Student: A tryptophan on a helix, with phenylalanine and tyrosine close by, marks this site on the DUF3304 domain-containing protein.

The target sequence is: MKHSLLSPLLAGLLLLTGCSQPAAQAGGGGGTIDAINHTKWAINHFSVNHQSGIDIIGPYQGGGGGCCYSVPARWTPGMTVRIDWETGVGYSMDFPGYQDRKKYLAWKKNIDAQKRQHSKTVPVPDYNGQDVCGITVHFLPCDEVKVTTSCYIYGSPAYPIKAPIRMKEPKVCPR

The starting minibinder is: MKIESINVFVGKEDPVKAYVTLKKPGFPPEKLTPEEALEKYKDELSPEDLKIVEDLVRKLKEGPQ

How do they meet?

Tutor: All structures and binding outcomes here are computed, not measured. That tryptophan, target W107, touches binder V8, V10 and V16. The binder's first strand also meets target I56, Q61 and M93, while its second helix lies against the target loop from F95 to Q99.

Student: What does the binder swap D14E do?

Tutor: It is predicted to be neutral. Either acid at this loop position hydrogen-bonds to target Y104, so the extra methylene seems to change little. The starting design remains the current lead.

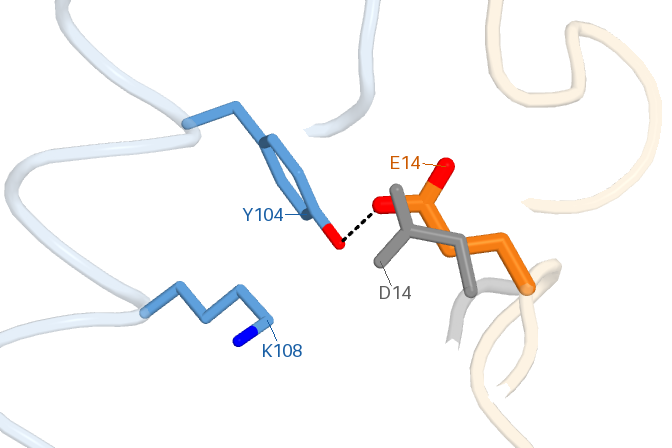
D14E is shown beside target Y104 and K108, with the old side chain gray, the new one orange and target residues blue. Only one of the repeated predictions is pictured each time, with dashes for its possible hydrogen bonds; the description keeps to bonds found in a majority of the models.

Student: And I6R, in the first strand?

Tutor: That variant ranks lower. Isoleucine rests against target M93, whereas the arginine variant cannot be placed reliably. A charged group is probably a poor partner for the nonpolar methionine.

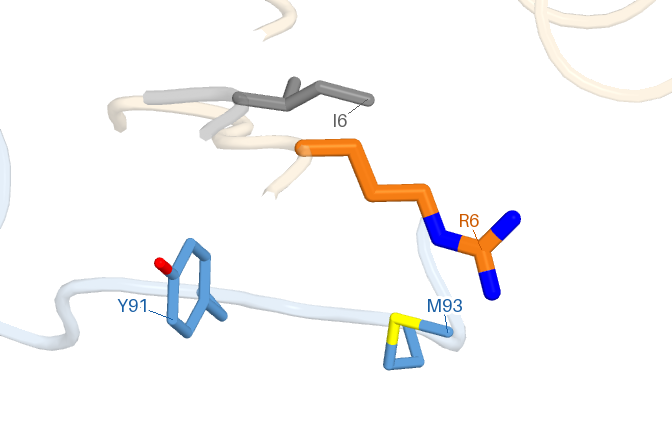
I6R is shown with target Y91 and M93.

Student: How about E4W/F9Y/K59L?

Tutor: It comes out far behind. In the current lead's first strand, E4 makes no lasting contact and F9 touches target I56. Binder K59, in the second helix, lies along target F95, P96 and G97 and hydrogen-bonds to the F95 backbone, which a leucine side chain cannot do. The variant's placement is uncertain, though, and no single swap can be blamed.

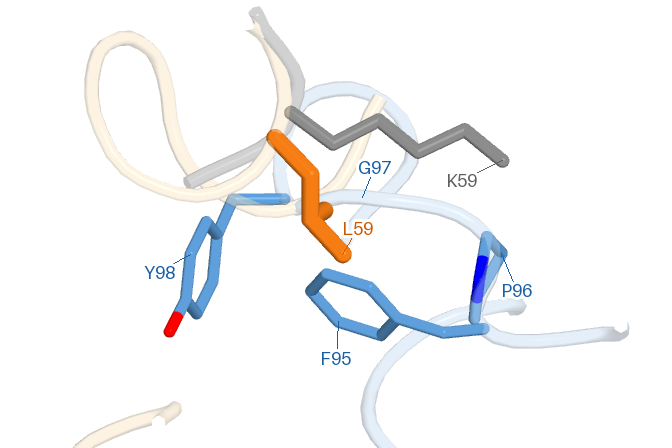
K59L is overlaid on the earlier design's pose, near target F95, P96, G97 and Y98.

Student: What happens with V10F/Y19V/P64K?

Tutor: The combination is predicted to be deleterious. Binder V10, in a loop, nestles against target W107, K108 and I111. Binder P64, ending the second helix, touches target Y98, while Y19 in the binder's second strand has no stable partner. No dependable arrangement emerges after the swaps, so either nonpolar contact may have been disturbed.

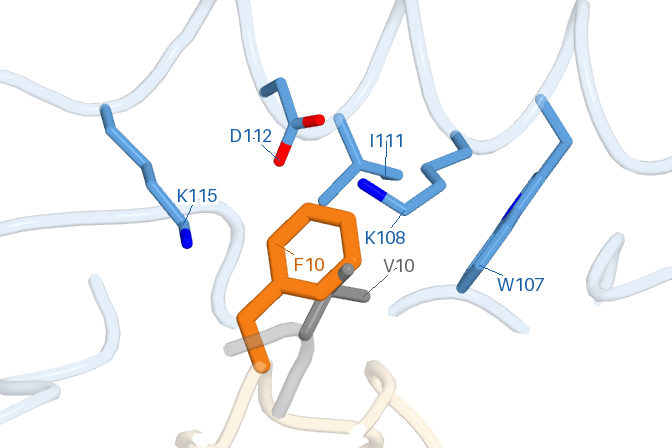
V10F is shown among target W107, K108, I111, D112 and K115.

Student: And V10L/Y19R/E62Q?

Tutor: This ranks higher and becomes the current lead. Binder L10 keeps its contacts with target W107 and K108 and its backbone hydrogen bond to K115, but loses I111. Binder R19 just grazes target I56. In the second helix, Q62 still lies against target Y98 and Q99, without glutamate's hydrogen bonds to their backbone. These contacts do not readily explain the gain.

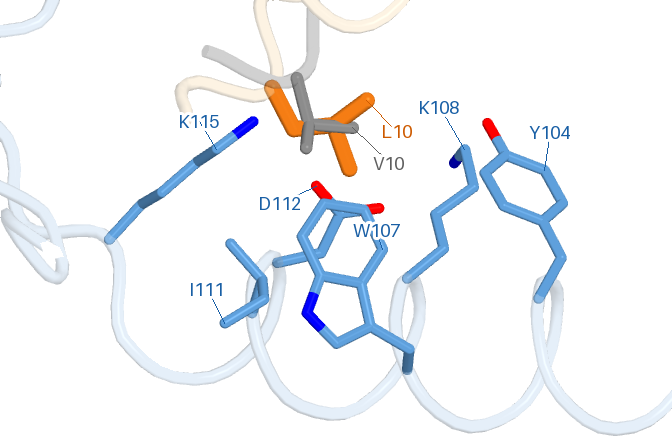
V10L is shown with target Y104, W107, K108, I111, D112 and K115.

Student: What about K31Q, in the third strand?

Tutor: It comes out behind. In the current lead, lysine forms a salt bridge with target D55 and a hydrogen bond to the target I56 backbone. Glutamine keeps only the hydrogen bond. Binder S5 gains a contact with target Y91, but that apparently does not make up for the lost charge pair.

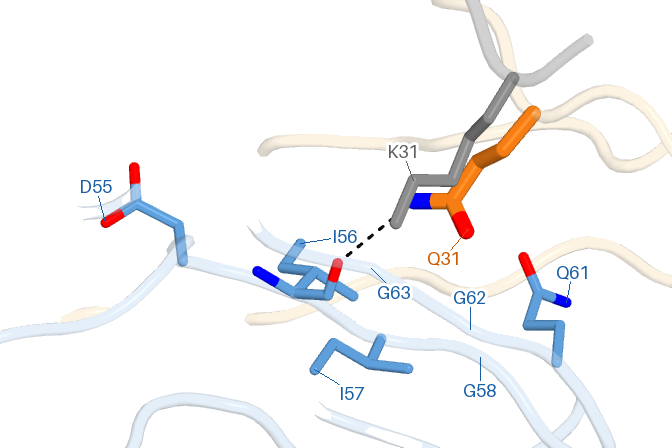
K31Q is shown near target D55 to G58 and Q61 to G63.

Student: How does P64A fare?

Tutor: It ranks lower. Proline's ring rests on target Y98, while alanine finds no steady contact. Losing that packing plausibly outweighs a new contact between binder L10 and target I111.

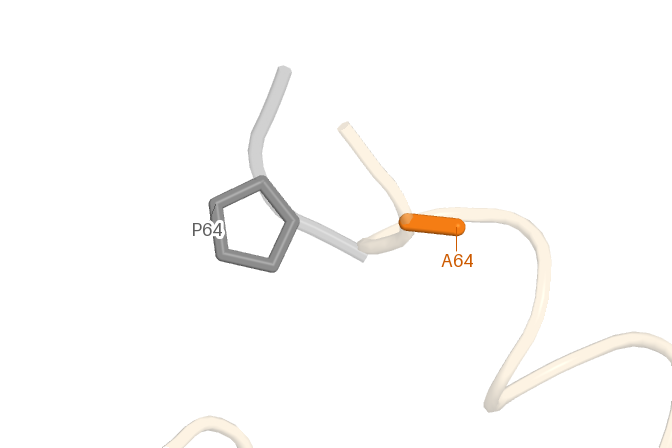
P64A is shown with the old binder overlaid on the new pose and no target residue close enough to draw.

Student: What if Q62E restores the original glutamate?

Tutor: The prediction is about level, so the current lead keeps Q62. Both side chains lie against target Y98 and Q99. Glutamate adds a hydrogen bond to the Y98 backbone, and binder L10 picks up target I111, with no clear benefit. This suggests that the earlier gain came from V10L, Y19R or both.

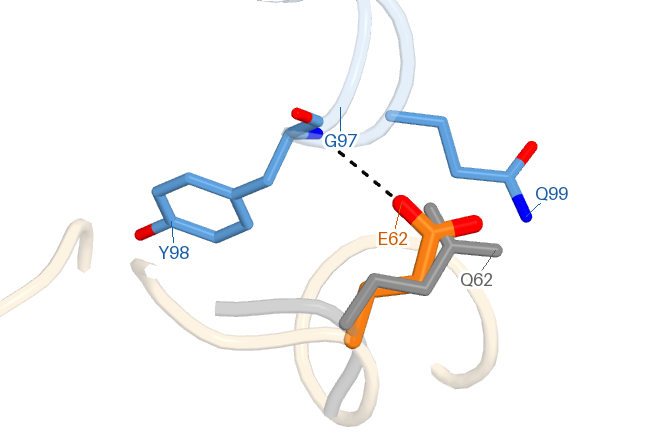
Q62E is shown beside target G97, Y98 and Q99.

Student: And L10F?

Tutor: It is predicted to be strongly deleterious. Leucine fits against target W107 and K108, with its backbone bonded to K115, but phenylalanine leaves the binder without a trustworthy position. Since valine and leucine are both accommodated, the rigid ring is probably too bulky or poorly shaped for this spot.

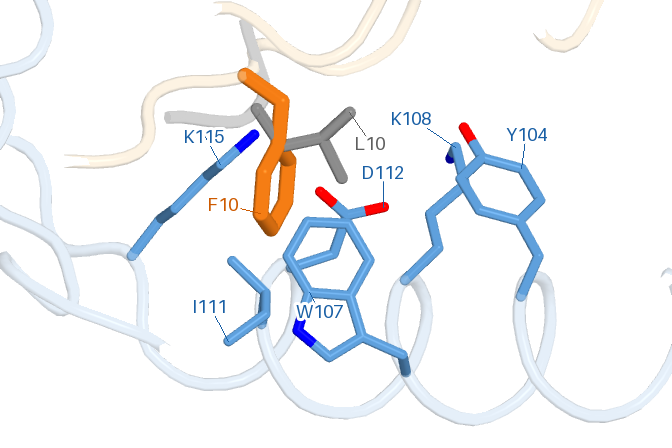
L10F is overlaid on the earlier design's pose, among target Y104, W107, K108, I111, D112 and K115.

Student: What does P64W give?

Tutor: A variant that ranks lower. Proline's contact with target Y98 gives way to an unresolved arrangement. Both a smaller and a larger residue fall behind in this background, which hints that proline's particular shape or backbone constraint matters.

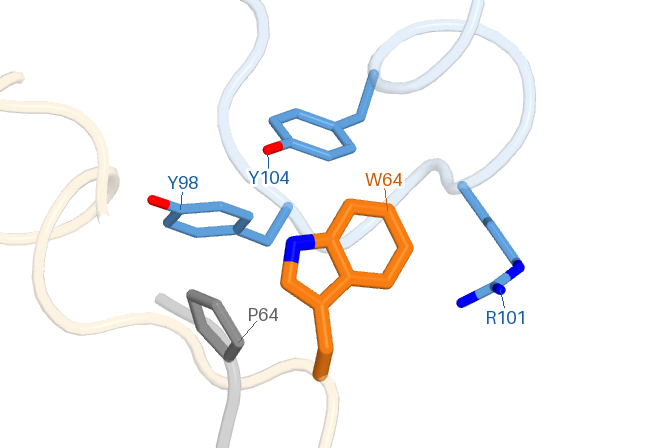
P64W is shown with target Y98, R101 and Y104.

Student: How about N7S, in the first strand?

Tutor: It comes out behind. Asparagine only brushes target G58, P59, Q61, G90 and Y91, yet with serine the binder's placement becomes uncertain. Such light contacts offer little explanation, although serine may simply lack the reach.

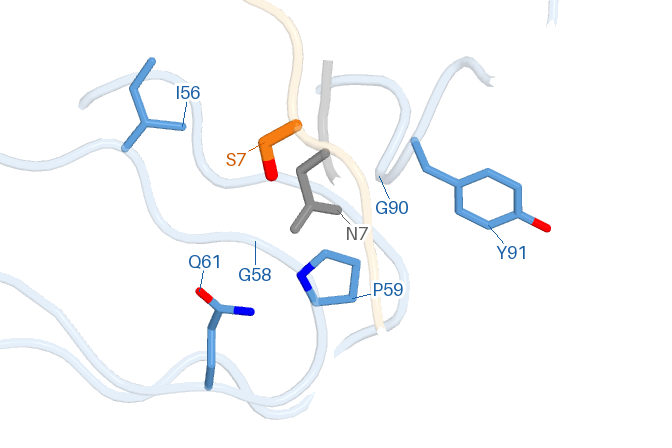
N7S is shown near target I56, G58, P59, Q61, G90 and Y91.

Student: And G11T/T21V/P64A?

Tutor: Together they are predicted to be beneficial, and all three enter the current lead. At binder loop position 11, glycine's backbone hydrogen bond to target K115 gives way to threonine packing against target I56. In the second strand, V21 only skims target Q61, where threonine made a hydrogen bond, and binder N7 now bonds to Q61 instead. Binder A64 loses target Y98, binder L10 gains target I111, and binder K31 loses its bond to the target I56 backbone. P64A alone ranked lower, so the other swaps probably supply the gain, but their shares are unknown.

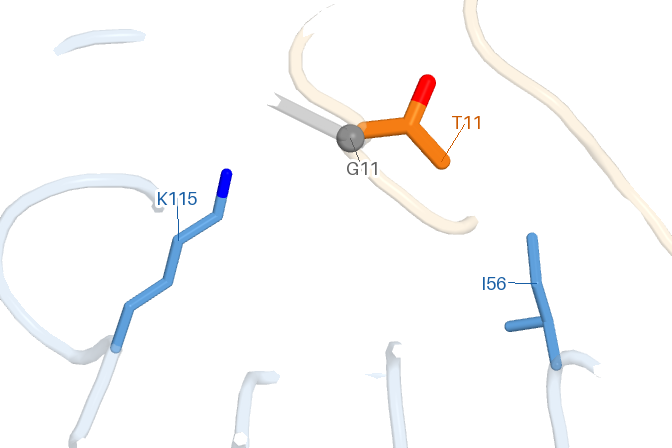
G11T is shown with target I56 and K115.

Student: What about N7Q/V16M/K59L?

Tutor: It ranks far lower. Binder N7 had been hydrogen-bonding to target Q61 and the G90 backbone. Binder V16, in a loop, sat among target F95, Y98 and W107, and binder K59 held the target's F95 to G97 stretch. With all three changed, no reliable complex is predicted. K59L has now appeared in two large setbacks, but neither isolates it.

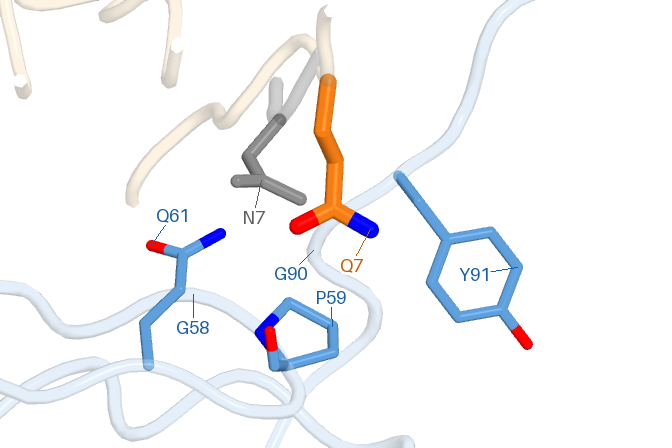
N7Q is overlaid on the earlier design's pose, near target G58, P59, Q61, G90 and Y91.

Student: How does F9W do?

Tutor: It comes out far behind. Phenylalanine fits against target A42, I56, I57 and G58, whereas the tryptophan variant has no convincing placement. The larger double ring may not fit so close to the target's backbone.

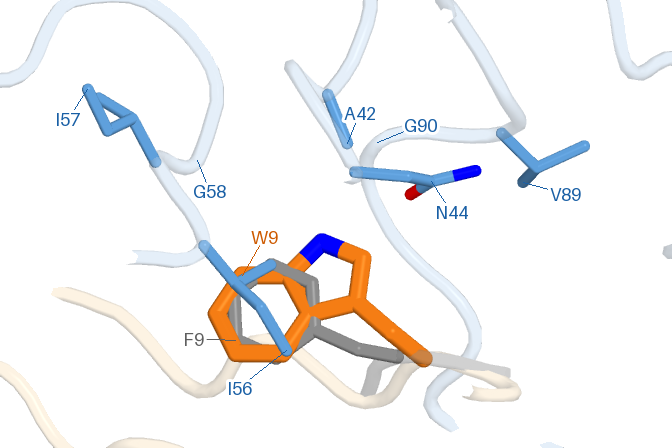
F9W is shown among target A42, N44, I56, I57, G58, V89 and G90.

Student: And G63Y, in the binder's second helix?

Tutor: That ranks higher and is carried forward. Glycine hardly reaches target Y98, while tyrosine packs against it, perhaps replacing the contact given up with P64A. Elsewhere, binder S5 and D14 gain hydrogen bonds to target Q61 and Y104 respectively, and binder K17 meets target I56, so the benefit may not be entirely local.

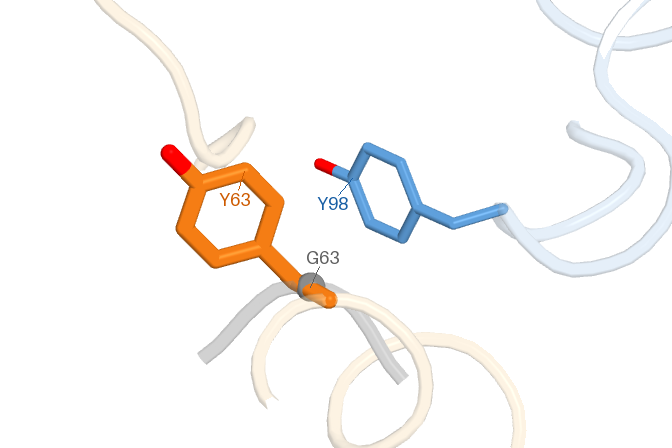
G63Y is shown beside target Y98.

Student: What does K17I do, in the second strand?

Tutor: It comes out ahead and becomes the current lead. Both residues touch target I56, but a branched hydrocarbon probably suits that nonpolar partner better. Binder D14 also packs against target Y104 and gains a salt bridge to K108, while binder R19 gains one to target D55. The hydrogen bond from binder S5 to target Q61 is lost.

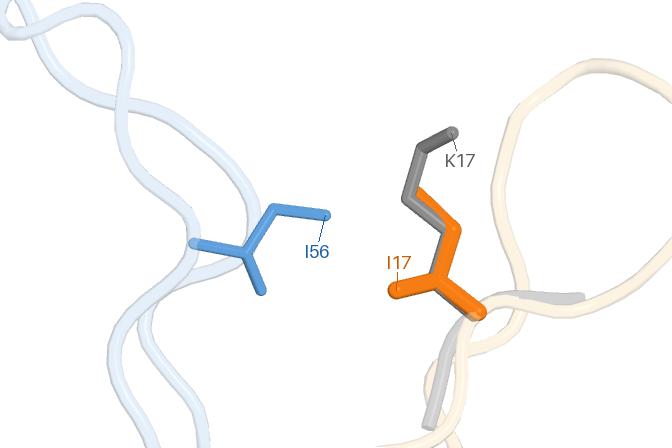
K17I is shown beside target I56.

Student: And V8P/R19T/P28I?

Tutor: It is predicted to be strongly deleterious. In the first strand, V8 had packed against target S92, F95 and W107. Binder R19 had paired with target D55 and bonded to the I56 backbone, while binder loop residue P28 had no regular contact. The variant cannot be positioned with confidence. Proline may disrupt the strand, and threonine cannot form the salt bridge, but these effects are not separated.

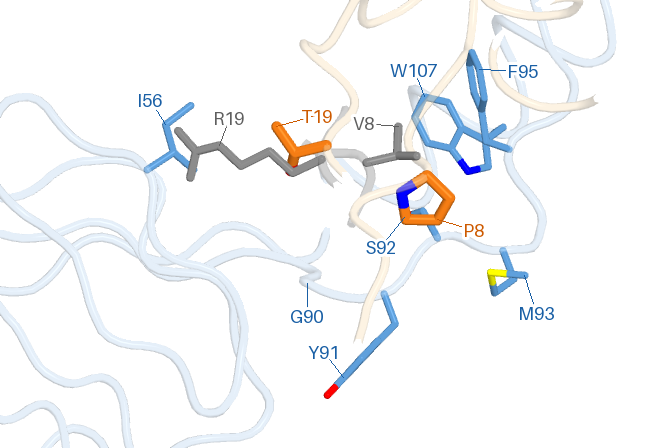
V8P and R19T are overlaid on the earlier design's pose, with target I56, G90 to M93, F95 and W107.

Student: Which design is best overall?

Tutor: The one carrying V10L/G11T/K17I/Y19R/T21V/E62Q/G63Y/P64A. It ranks far higher than the start, and its interface is predicted with confidence.

Its sequence is: MKIESINVFLTKEDPVIARVVLKKPGFPPEKLTPEEALEKYKDELSPEDLKIVEDLVRKLKQYAQ

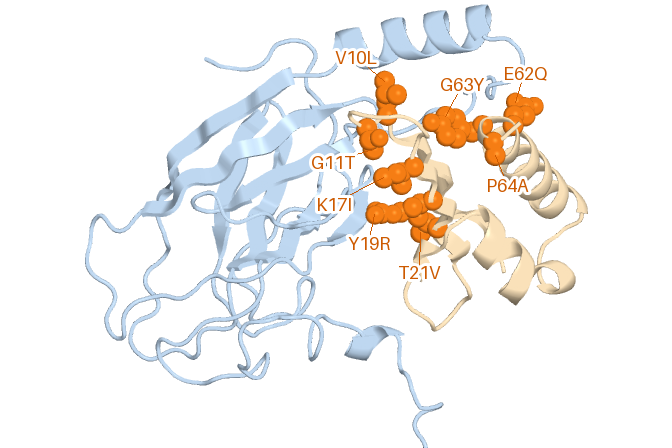
The whole final complex is shown with the target pale blue, the binder pale orange and side chains that differ from the start as orange spheres.

Student: So what does this target want from a binder?

Tutor: The predictions favor a nonpolar core of well-fitted side chains. Binder V8 and V16 cover target F95 and W107, with binder L56 and L60 also on F95. Binder L10 lies along the target helix at K108 and I111, and binder I6 meets target M93. Target I56 takes phenylalanine at binder position 9 and isoleucine at 17, and target Y98 takes tyrosine at 63.

Around that core, they favor matched polar groups: positive binder R19 and K31 toward target D55, an acid at binder position 14 near target Y104 and K108, and asparagine at 7 toward target Q61. Binder K59 and either glutamine or glutamate at 62 line the target loop from F95 to Q99.

They disfavor arginine at binder position 6, serine at 7, tryptophan at 9, phenylalanine at 10, glutamine at 31 and tryptophan at 64. Alanine at 64 is a cost on its own, although the best design carries it. Proline at 8, threonine at 19 and leucine at 59 also deserve caution, though the evidence against them comes only from combined swaps.